# Nanobody mutations against an Actinomycetota lipocalin-like protein

The target is a lipocalin-like domain-containing protein from Actinomycetota.

Target sequence: MAIPPELLLGRWLHAHEEDTQDEMVFRPAAGKFPPARGRRGLDLKPDGSYAELRPGRDDRPEERAGRWTVEADDWLVVETESGASRRAMRIVAADGDAIVVRKPERE

Starting nanobody (VHH), numbered sequentially along the chain: QVQLQESGGGLVQPGGSLRLSCAASGDVSSIYKAGWYRQSPGKQRELVATINSDGLTIHVYSVKGRFTISRENAKNAWYLQMNSLKPEDTGVYYCHARTRSKEESWGQGTQVTVSS

The predicted pose of the binder on its target:
Amino acid sequence: MAIPPELLLGRWLHAHEEDTQDEMVFRPAAGKFPPARGRRGLDLKPDGSYAELRPGRDDRPEERAGRWTVEADDWLVVETESGASRRAMRIVAADGDAIVVRKPERE
Amino acid sequence: QVQLQESGGGLVQPGGSLRLSCAASGDVSSIYKAGWYRQSPGKQRELVATINSDGLTIHVYSVKGRFTISRENAKNAWYLQMNSLKPEDTGVYYCHARTRSKEESWGQGTQVTVSS
């Protein structure tokens, strides 16, 4: 079943407490999160631009710019602005309140 | 360790409803995330819905608006209300729990069959 892309838009933070062995869960950045030492995240914009959010020094998140798209109806593909890094994550669920992806395979 | 037991499966006509229940025993205070998965014939087990200890839910797109997960902490139980059932919902439904120590537990499964 094709996931409507509008369910992926916005700023999302990794809710690692909700991960399973095979799945990663992301929740809207505006929501409440348990205390953590910073969180990785994704900012998916309608024009196809993307920012990867990472914990930085002084508790400020660092952003790495890139592009995103959905391939084959259910693969979230992100790549850095330079094109040097490309990752594909299979979307398991997206319902407006969360994005769930299968944990990436490194190969 | 956590032990899980499903109930509430059965045979139902298209458009009908079922309510699945999962009862947890053992080290139930450690459960952080509870959920339901299903396995249709010839397919891999797939996520249906989850609810975490803060009450936040996730429903996969194919069941959104038809299925609702809920949790009753006092009884260490969670439920899947399934409405407007379709033949595509046929499968074995498994309850699932993940603890704060990242241990996962699965029930043995309950059959749901949606057929005219």

All structures and binding changes described here came from computational prediction, with none measured in the lab.

## Lys33Asn

Lys33Asn, in CDR1, gave a much poorer predicted binder than the starting design, which remained the template. Lys33 had rested against target Glu18 and hydrogen-bonded to its backbone. The variant could not be placed reliably on the target, perhaps because asparagine is too short for that bond and brings no positive charge to an acidic surface.

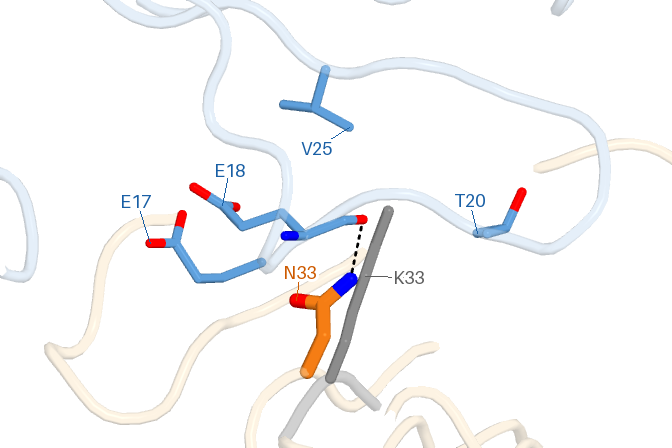
Lys33Asn near target Glu17, Glu18, Thr20 and Val25, with the old side chain gray, the new one orange and target residues blue. The close-ups each come from a single predicted structure, whose polar contacts are dashed; the text counts only contacts that most of the models share.

## Thr57Trp and Arg98His

Combining Thr57Trp in CDR2 with Arg98His in CDR3 produced a far poorer predicted binder. Thr57 had only grazed target Arg27 and Asp95, while Arg98 had contacted target Asp19 and hydrogen-bonded to its backbone. No dependable binding mode emerged, and either tryptophan's bulk or the loss of arginine's reach could have been responsible.

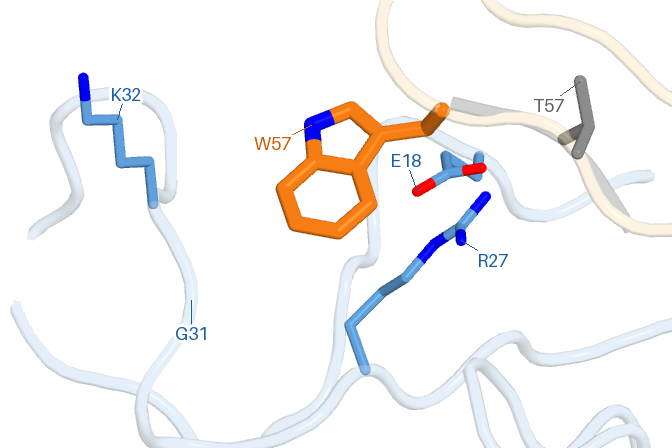
Thr57Trp laid onto the template's pose, near target Glu18, Arg27, Gly31 and Lys32.

## Asn52Thr and Ile58Val

The CDR2 pair Asn52Thr and Ile58Val made a better predicted binder, which became the template. Asn52 had hardly reached target Glu18 and Arg27, whereas Thr52 settled against Glu18. Ile58 had touched target Arg27, Ala98 and Val100, and the smaller valine kept only Val100. Compact side chains may have let this loop sit more comfortably, but neither mutation was tested alone.

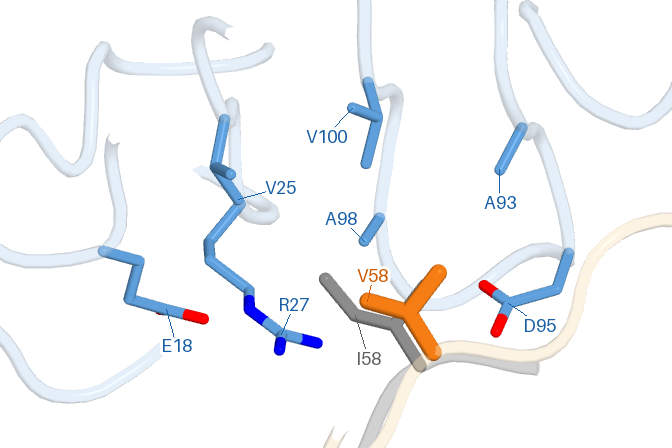
Ile58Val among target Val25, Arg27, Ala93, Asp95, Ala98 and Val100.

## His59Trp and His96Thr

A much poorer predicted binder resulted from His59Trp in CDR2 together with His96Thr in CDR3. The backbone of His59 had hydrogen-bonded to target Asp95, and His96 had just brushed target Thr20. The variant's placement was uncertain. Tryptophan retains the same backbone, so any harm from it was probably indirect, and His96Thr may have contributed too.

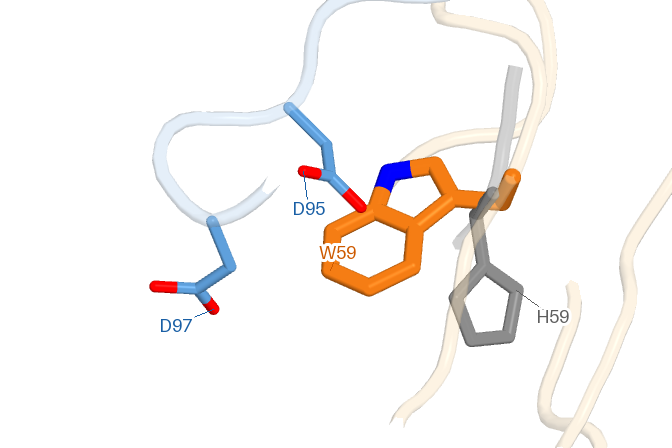
His59Trp superimposed on the template's pose, beside target Asp95 and Asp97.

## Glu104Tyr

On its own, Glu104Tyr in CDR3 yielded a far poorer predicted binder. Glu104 had lain against Thr20 in a target loop and hydrogen-bonded to the backbone of neighboring Gln21. With tyrosine there was no convincing complex. A carboxylate is well suited to accepting a bond from a backbone amide, and a large aromatic ring probably could not reproduce that geometry.

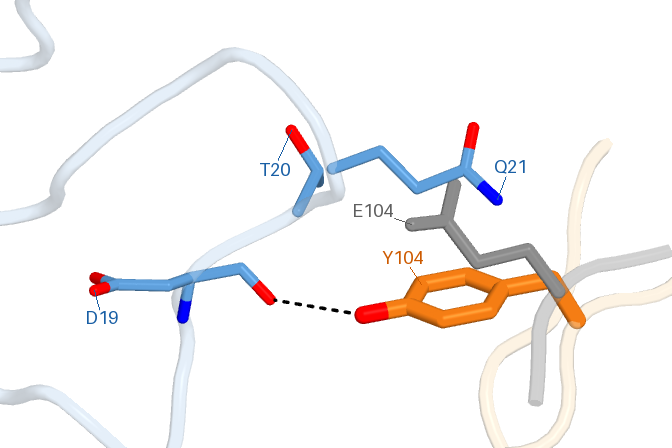
Glu104Tyr beside target Asp19, Thr20 and Gln21.

## Leu56Ile

The CDR2 variant Leu56Ile was a much poorer predicted binder. Leu56 had leaned on Arg27 in a target strand, and its isomer left the nanobody without a well-defined position. Isoleucine branches closer to the backbone, which might disturb the loop's shape, but the contacts alone did not explain so large an effect.

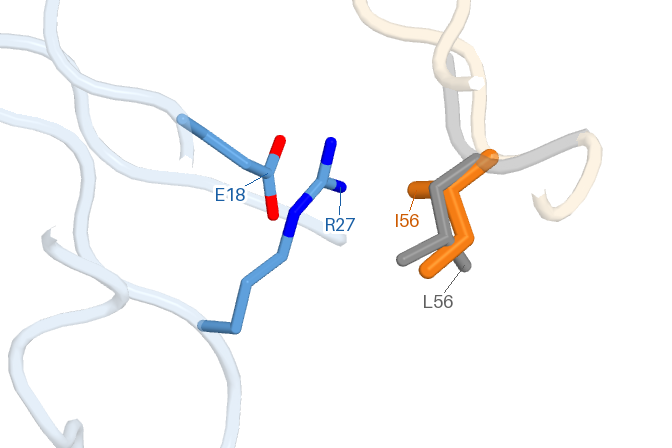
Leu56Ile laid onto the template's pose, near target Glu18 and Arg27.

## Lys33Arg

Lys33Arg gave a far better predicted binder and was carried into the template. Arginine preserved lysine's packing and backbone hydrogen bond with target Glu18, then added contact with Thr20 and a salt bridge to Glu23. Its longer reach and broad guanidinium group apparently let it link the target's helix and strand. In CDR2, Val58 also gained contact with target Asp95 and Ala98.

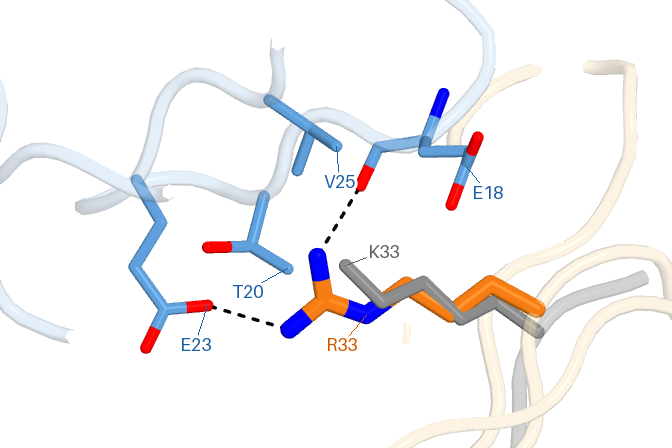
Lys33Arg among target Glu18, Thr20, Glu23 and Val25.

## Thr52His

With Thr52His, the nanobody became a much poorer predicted binder. Thr52 had sat against target Glu18, and the histidine variant had no trustworthy pose. Since both asparagine and threonine had been accommodated, the ring may have been too large for the space beside Glu18 and Arg27.

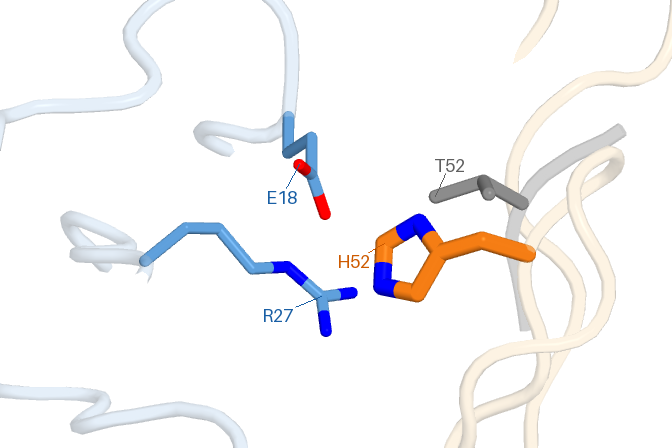
Thr52His near target Glu18 and Arg27.

## Arg98Leu

Arg98Leu made a better predicted binder, and the template took it on. In the preceding template, Arg98 had touched target Asp19 and hydrogen-bonded to the backbones of Glu17 and Asp19. Leucine instead lay against Glu18, while the nanobody's Lys102 gained backbone bonds to target His16 and Glu17. The shorter, uncharged residue may have made room for that lysine.

Elsewhere, Arg33 lost contact with target Thr20, and framework Lys64 traded its backbone bond to target Asp95 for packing.

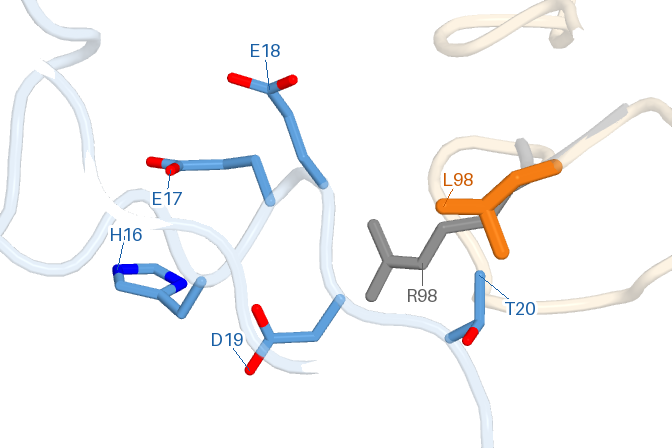
Arg98Leu beside the target stretch from His16 to Thr20.

## His59Asn and Glu104Leu

Together, His59Asn and Glu104Leu gave a far poorer predicted binder, with no reliable arrangement on the target. Asparagine could in principle retain the bond from the backbone of His59 to target Asp95. Leucine's side chain cannot make the bond that Glu104 formed with the backbone of target Gln21, so it was the likelier cause, though this was not isolated.

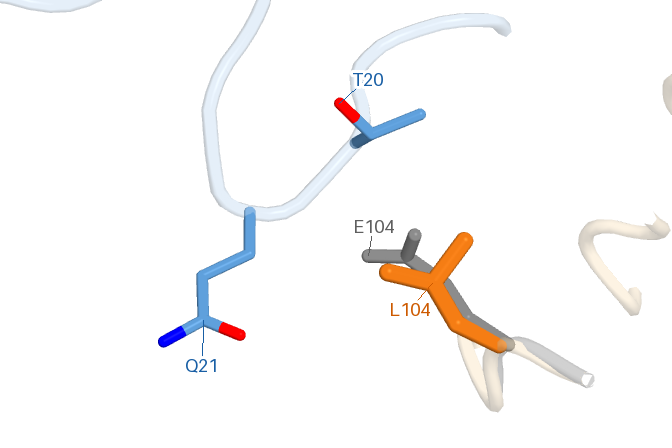
Glu104Leu superimposed on the template's pose, next to target Thr20 and Gln21.

## Thr52Ile and Glu104Leu

Pairing Thr52Ile with Glu104Leu also produced a much poorer predicted binder. The mutations put a larger, nonpolar group where Thr52 had met target Glu18 and removed the carboxylate that engaged target Gln21. The complex could not be modelled with confidence. This fitted the earlier result for Glu104Tyr but left the effect of Ile52 unresolved.

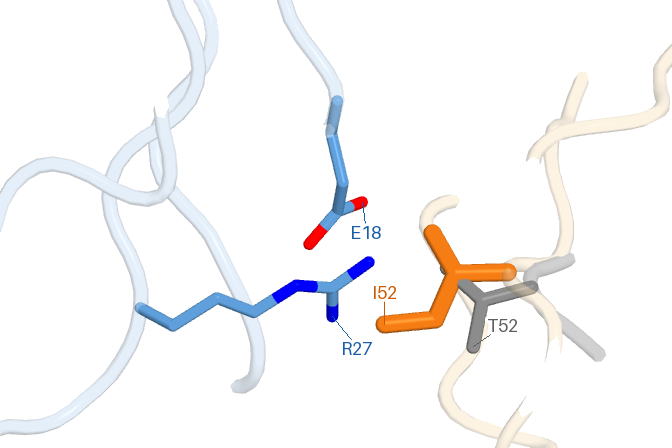
Thr52Ile laid onto the template's pose, near target Glu18 and Arg27.

## Thr52Gln and Val58Arg

The variant carrying Thr52Gln and Val58Arg was a far poorer predicted binder and lacked a credible binding mode. Thr52 had contacted target Glu18, and Val58 had nestled against target Asp95, Ala98 and Val100. Both replacements were longer, and arginine brought charge to a partly hydrophobic patch, so either may have disrupted the fit of CDR2.

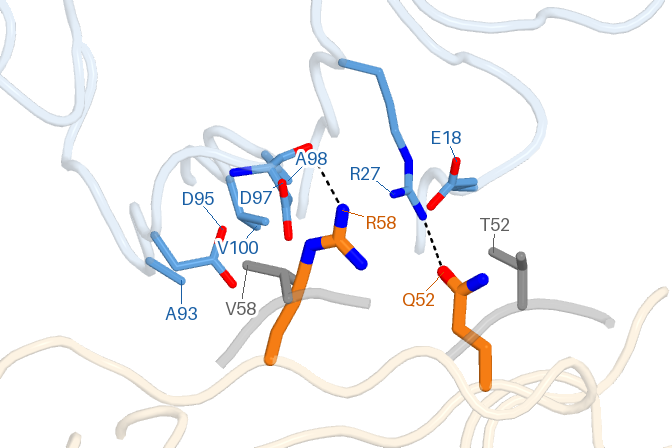
Val58Arg and Thr52Gln near target Glu18, Arg27, Asp95, Ala98 and Val100.

## Leu98Phe

Leu98Phe resulted in a poorer predicted binder. Leucine had touched target Glu18, but the ring lay against Asp19 and Thr20. Although Arg33 regained target Thr20, Lys102 lost its backbone bonds to target His16 and Glu17, and Leu56 came away from target Arg27. The larger side chain seemed to gain local packing by unsettling other parts of the interface.

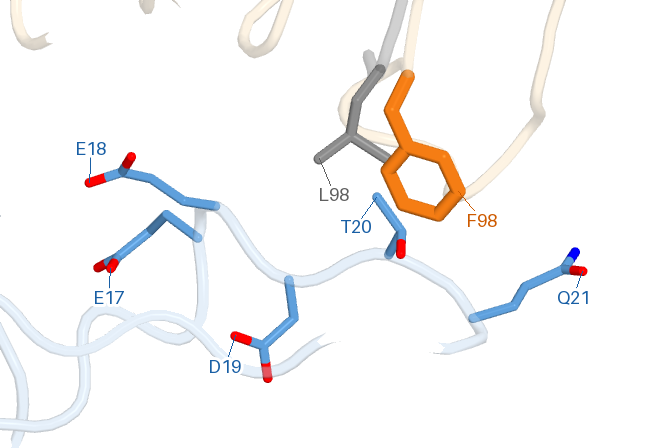
Leu98Phe alongside target Glu17, Glu18, Asp19, Thr20 and Gln21.

## Tyr32Phe

Tyr32Phe, in CDR1, was about as good a predicted binder as the template and was not retained. Tyrosine had rested on target Glu17, and phenylalanine touched both Glu17 and Glu18. The hydroxyl therefore appeared dispensable, with the ring supplying the contact to this helix.

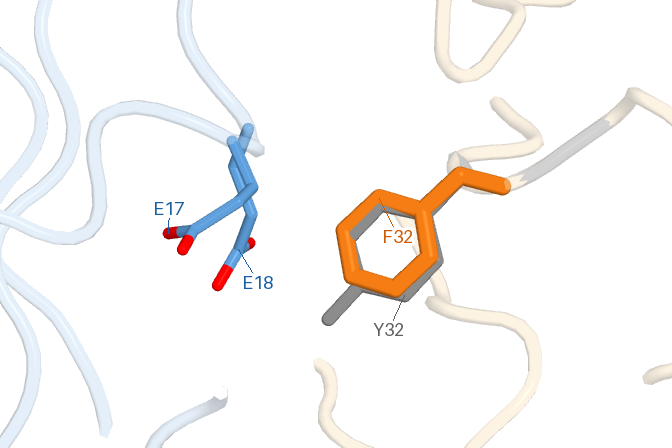
Tyr32Phe against target Glu17 and Glu18.

## Leu98Tyr

A far poorer predicted binder came from Leu98Tyr. Like phenylalanine, tyrosine exchanged target Glu18 for Asp19 and Thr20, and it added a hydrogen bond to the backbone of Gln21. Meanwhile, Arg33 shifted its packing from target Glu18 to Thr20, Leu56 lost target Arg27, and Lys102 lost its bond to target His16. The new bond apparently could not compensate for these disturbances.

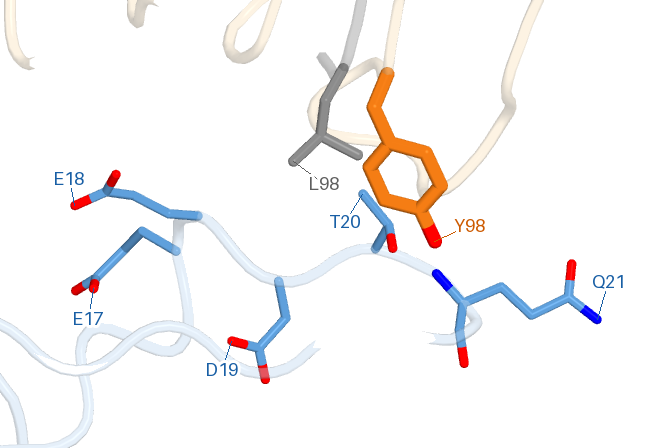
Leu98Tyr alongside target Glu17, Glu18, Asp19, Thr20 and Gln21.

## Arg33Tyr

Arg33Tyr left the nanobody a much poorer predicted binder, without a secure placement. Arg33 had joined the backbone of target Glu18 to the carboxylate of Glu23. Tyrosine is rigid and neutral, so it could not form the salt bridge and was probably ill shaped for the backbone bond.

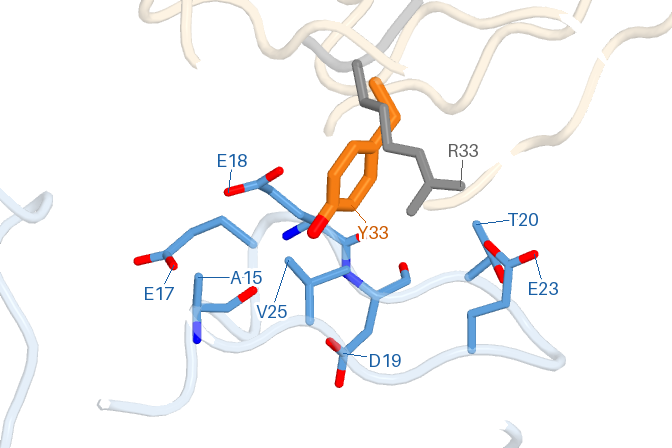
Arg33Tyr superimposed on the template's pose, among target Glu18, Thr20, Glu23 and Val25.

## His59Ser

His59Ser was essentially the template's equal as a predicted binder, so histidine stayed. Serine kept the hydrogen bond to target Asp95, as expected for a bond made by the nanobody's backbone. In the framework, Leu47 gained target Val100, while Val60 lost target Ala93 and Lys64 lost target Asp95. The histidine ring did not seem essential.

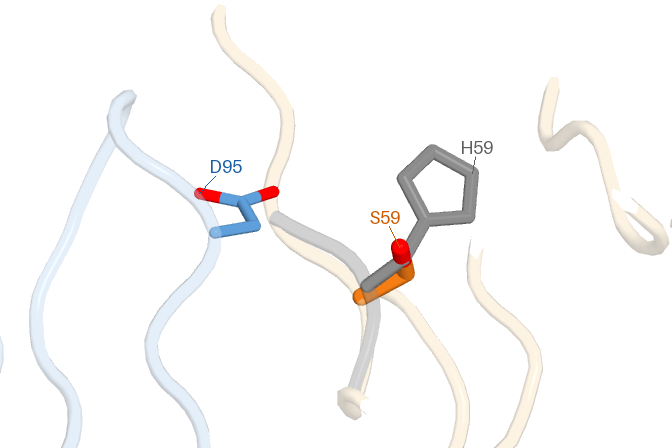
His59Ser next to target Asp95.

## Arg33Lys and Lys102Val

Arg33Lys combined with Lys102Val in CDR3 made a far poorer predicted binder. Lys33 kept the interactions with target Glu18 but lost the salt bridge to Glu23. Lys102 had hydrogen-bonded to the backbones of target His16, Glu17 and Asp19, whereas valine only skimmed Asp19. Lys64 recovered its backbone bond to target Asp95, but Leu56 lost target Arg27, and Val58 lost target Asp95 and Ala98.

Reversing the beneficial Lys33Arg probably explained some of the decline, leaving the share due to Lys102Val unknown.

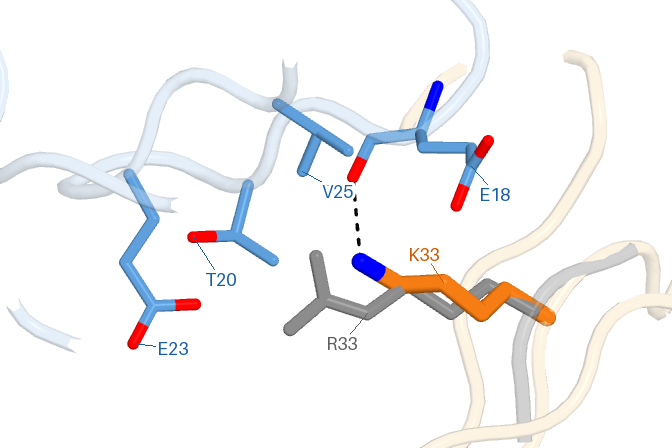
Arg33Lys among target Glu18, Thr20, Glu23 and Val25.

## Arg33His and Val58Ile

Arg33His with Val58Ile was a much poorer predicted binder, and its pose was unreliable. Histidine is short and mostly neutral, an unlikely substitute for arginine between target Glu18 and Glu23. Isoleucine added bulk where Val58 had met target Asp95, Ala98 and Val100, but it had been accommodated in the starting design, so suspicion fell mainly on His33.

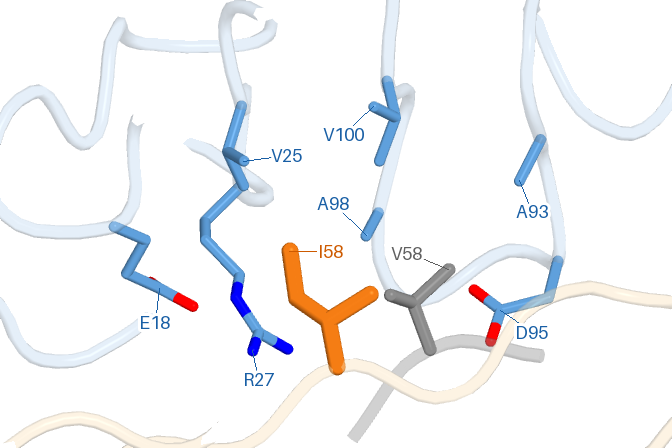
Val58Ile among target Val25, Arg27, Ala93, Asp95, Ala98 and Val100.

## The final design

The best design carried Lys33Arg, Asn52Thr, Ile58Val and Arg98Leu. It was a far better predicted binder than the starting nanobody, with a confidently modelled interface.

Final sequence: QVQLQESGGGLVQPGGSLRLSCAASGDVSSIYRAGWYRQSPGKQRELVATITSDGLTVHVYSVKGRFTISRENAKNAWYLQMNSLKPEDTGVYYCHALTRSKEESWGQGTQVTVSS

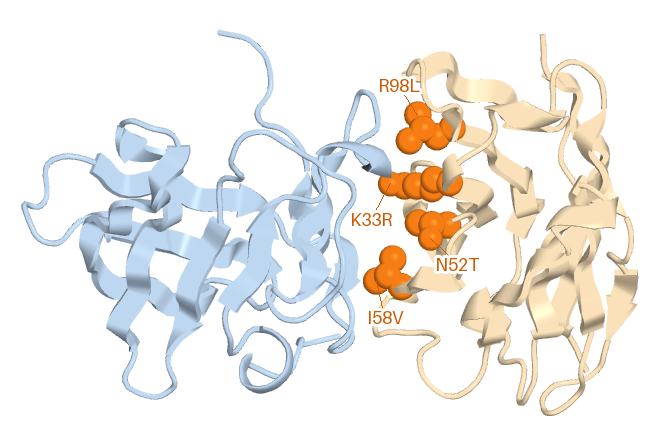
The whole final complex, with the target pale blue, the nanobody pale orange and the side chains that differ from the start as orange spheres.

## What the predictions favor

Around the target's acidic surface from His16 to Glu23, the predictions favor long, charged side chains that can reach exposed backbone. Arginine suited nanobody position 33 best, engaging target Glu18 and Glu23. Glu104 bonded to the backbone of target Gln21, and every variant replacing it fared much worse. Lys102 bonded to the backbones of target His16, Glu17 and Asp19, though it was never mutated alone. Beside these, leucine was preferred at nanobody position 98, and either tyrosine or phenylalanine served at 32.

In CDR2, the models favor modest size and precise shape: Thr52 against target Glu18, Leu56 against Arg27, and Val58 against Asp95, Ala98 and Val100, with Thr52 and Val58 supported as a pair. Positions 57 and 59 bonded through their backbones to target Arg27 and Asp95, and 59 accepted histidine or serine.

The unmutated framework completed the predicted interface. Tyr37 hydrogen-bonded to target Glu23, Leu47 and Val60 covered target Val92 and Ala93, Lys64 touched target Asp95, and Tyr61 met target Met1, Pro4 and Leu7.

The predictions argue against short or neutral residues at nanobody position 33, histidine at 52, isoleucine at 56, aromatic rings at 98 and loss of the carboxylate at 104.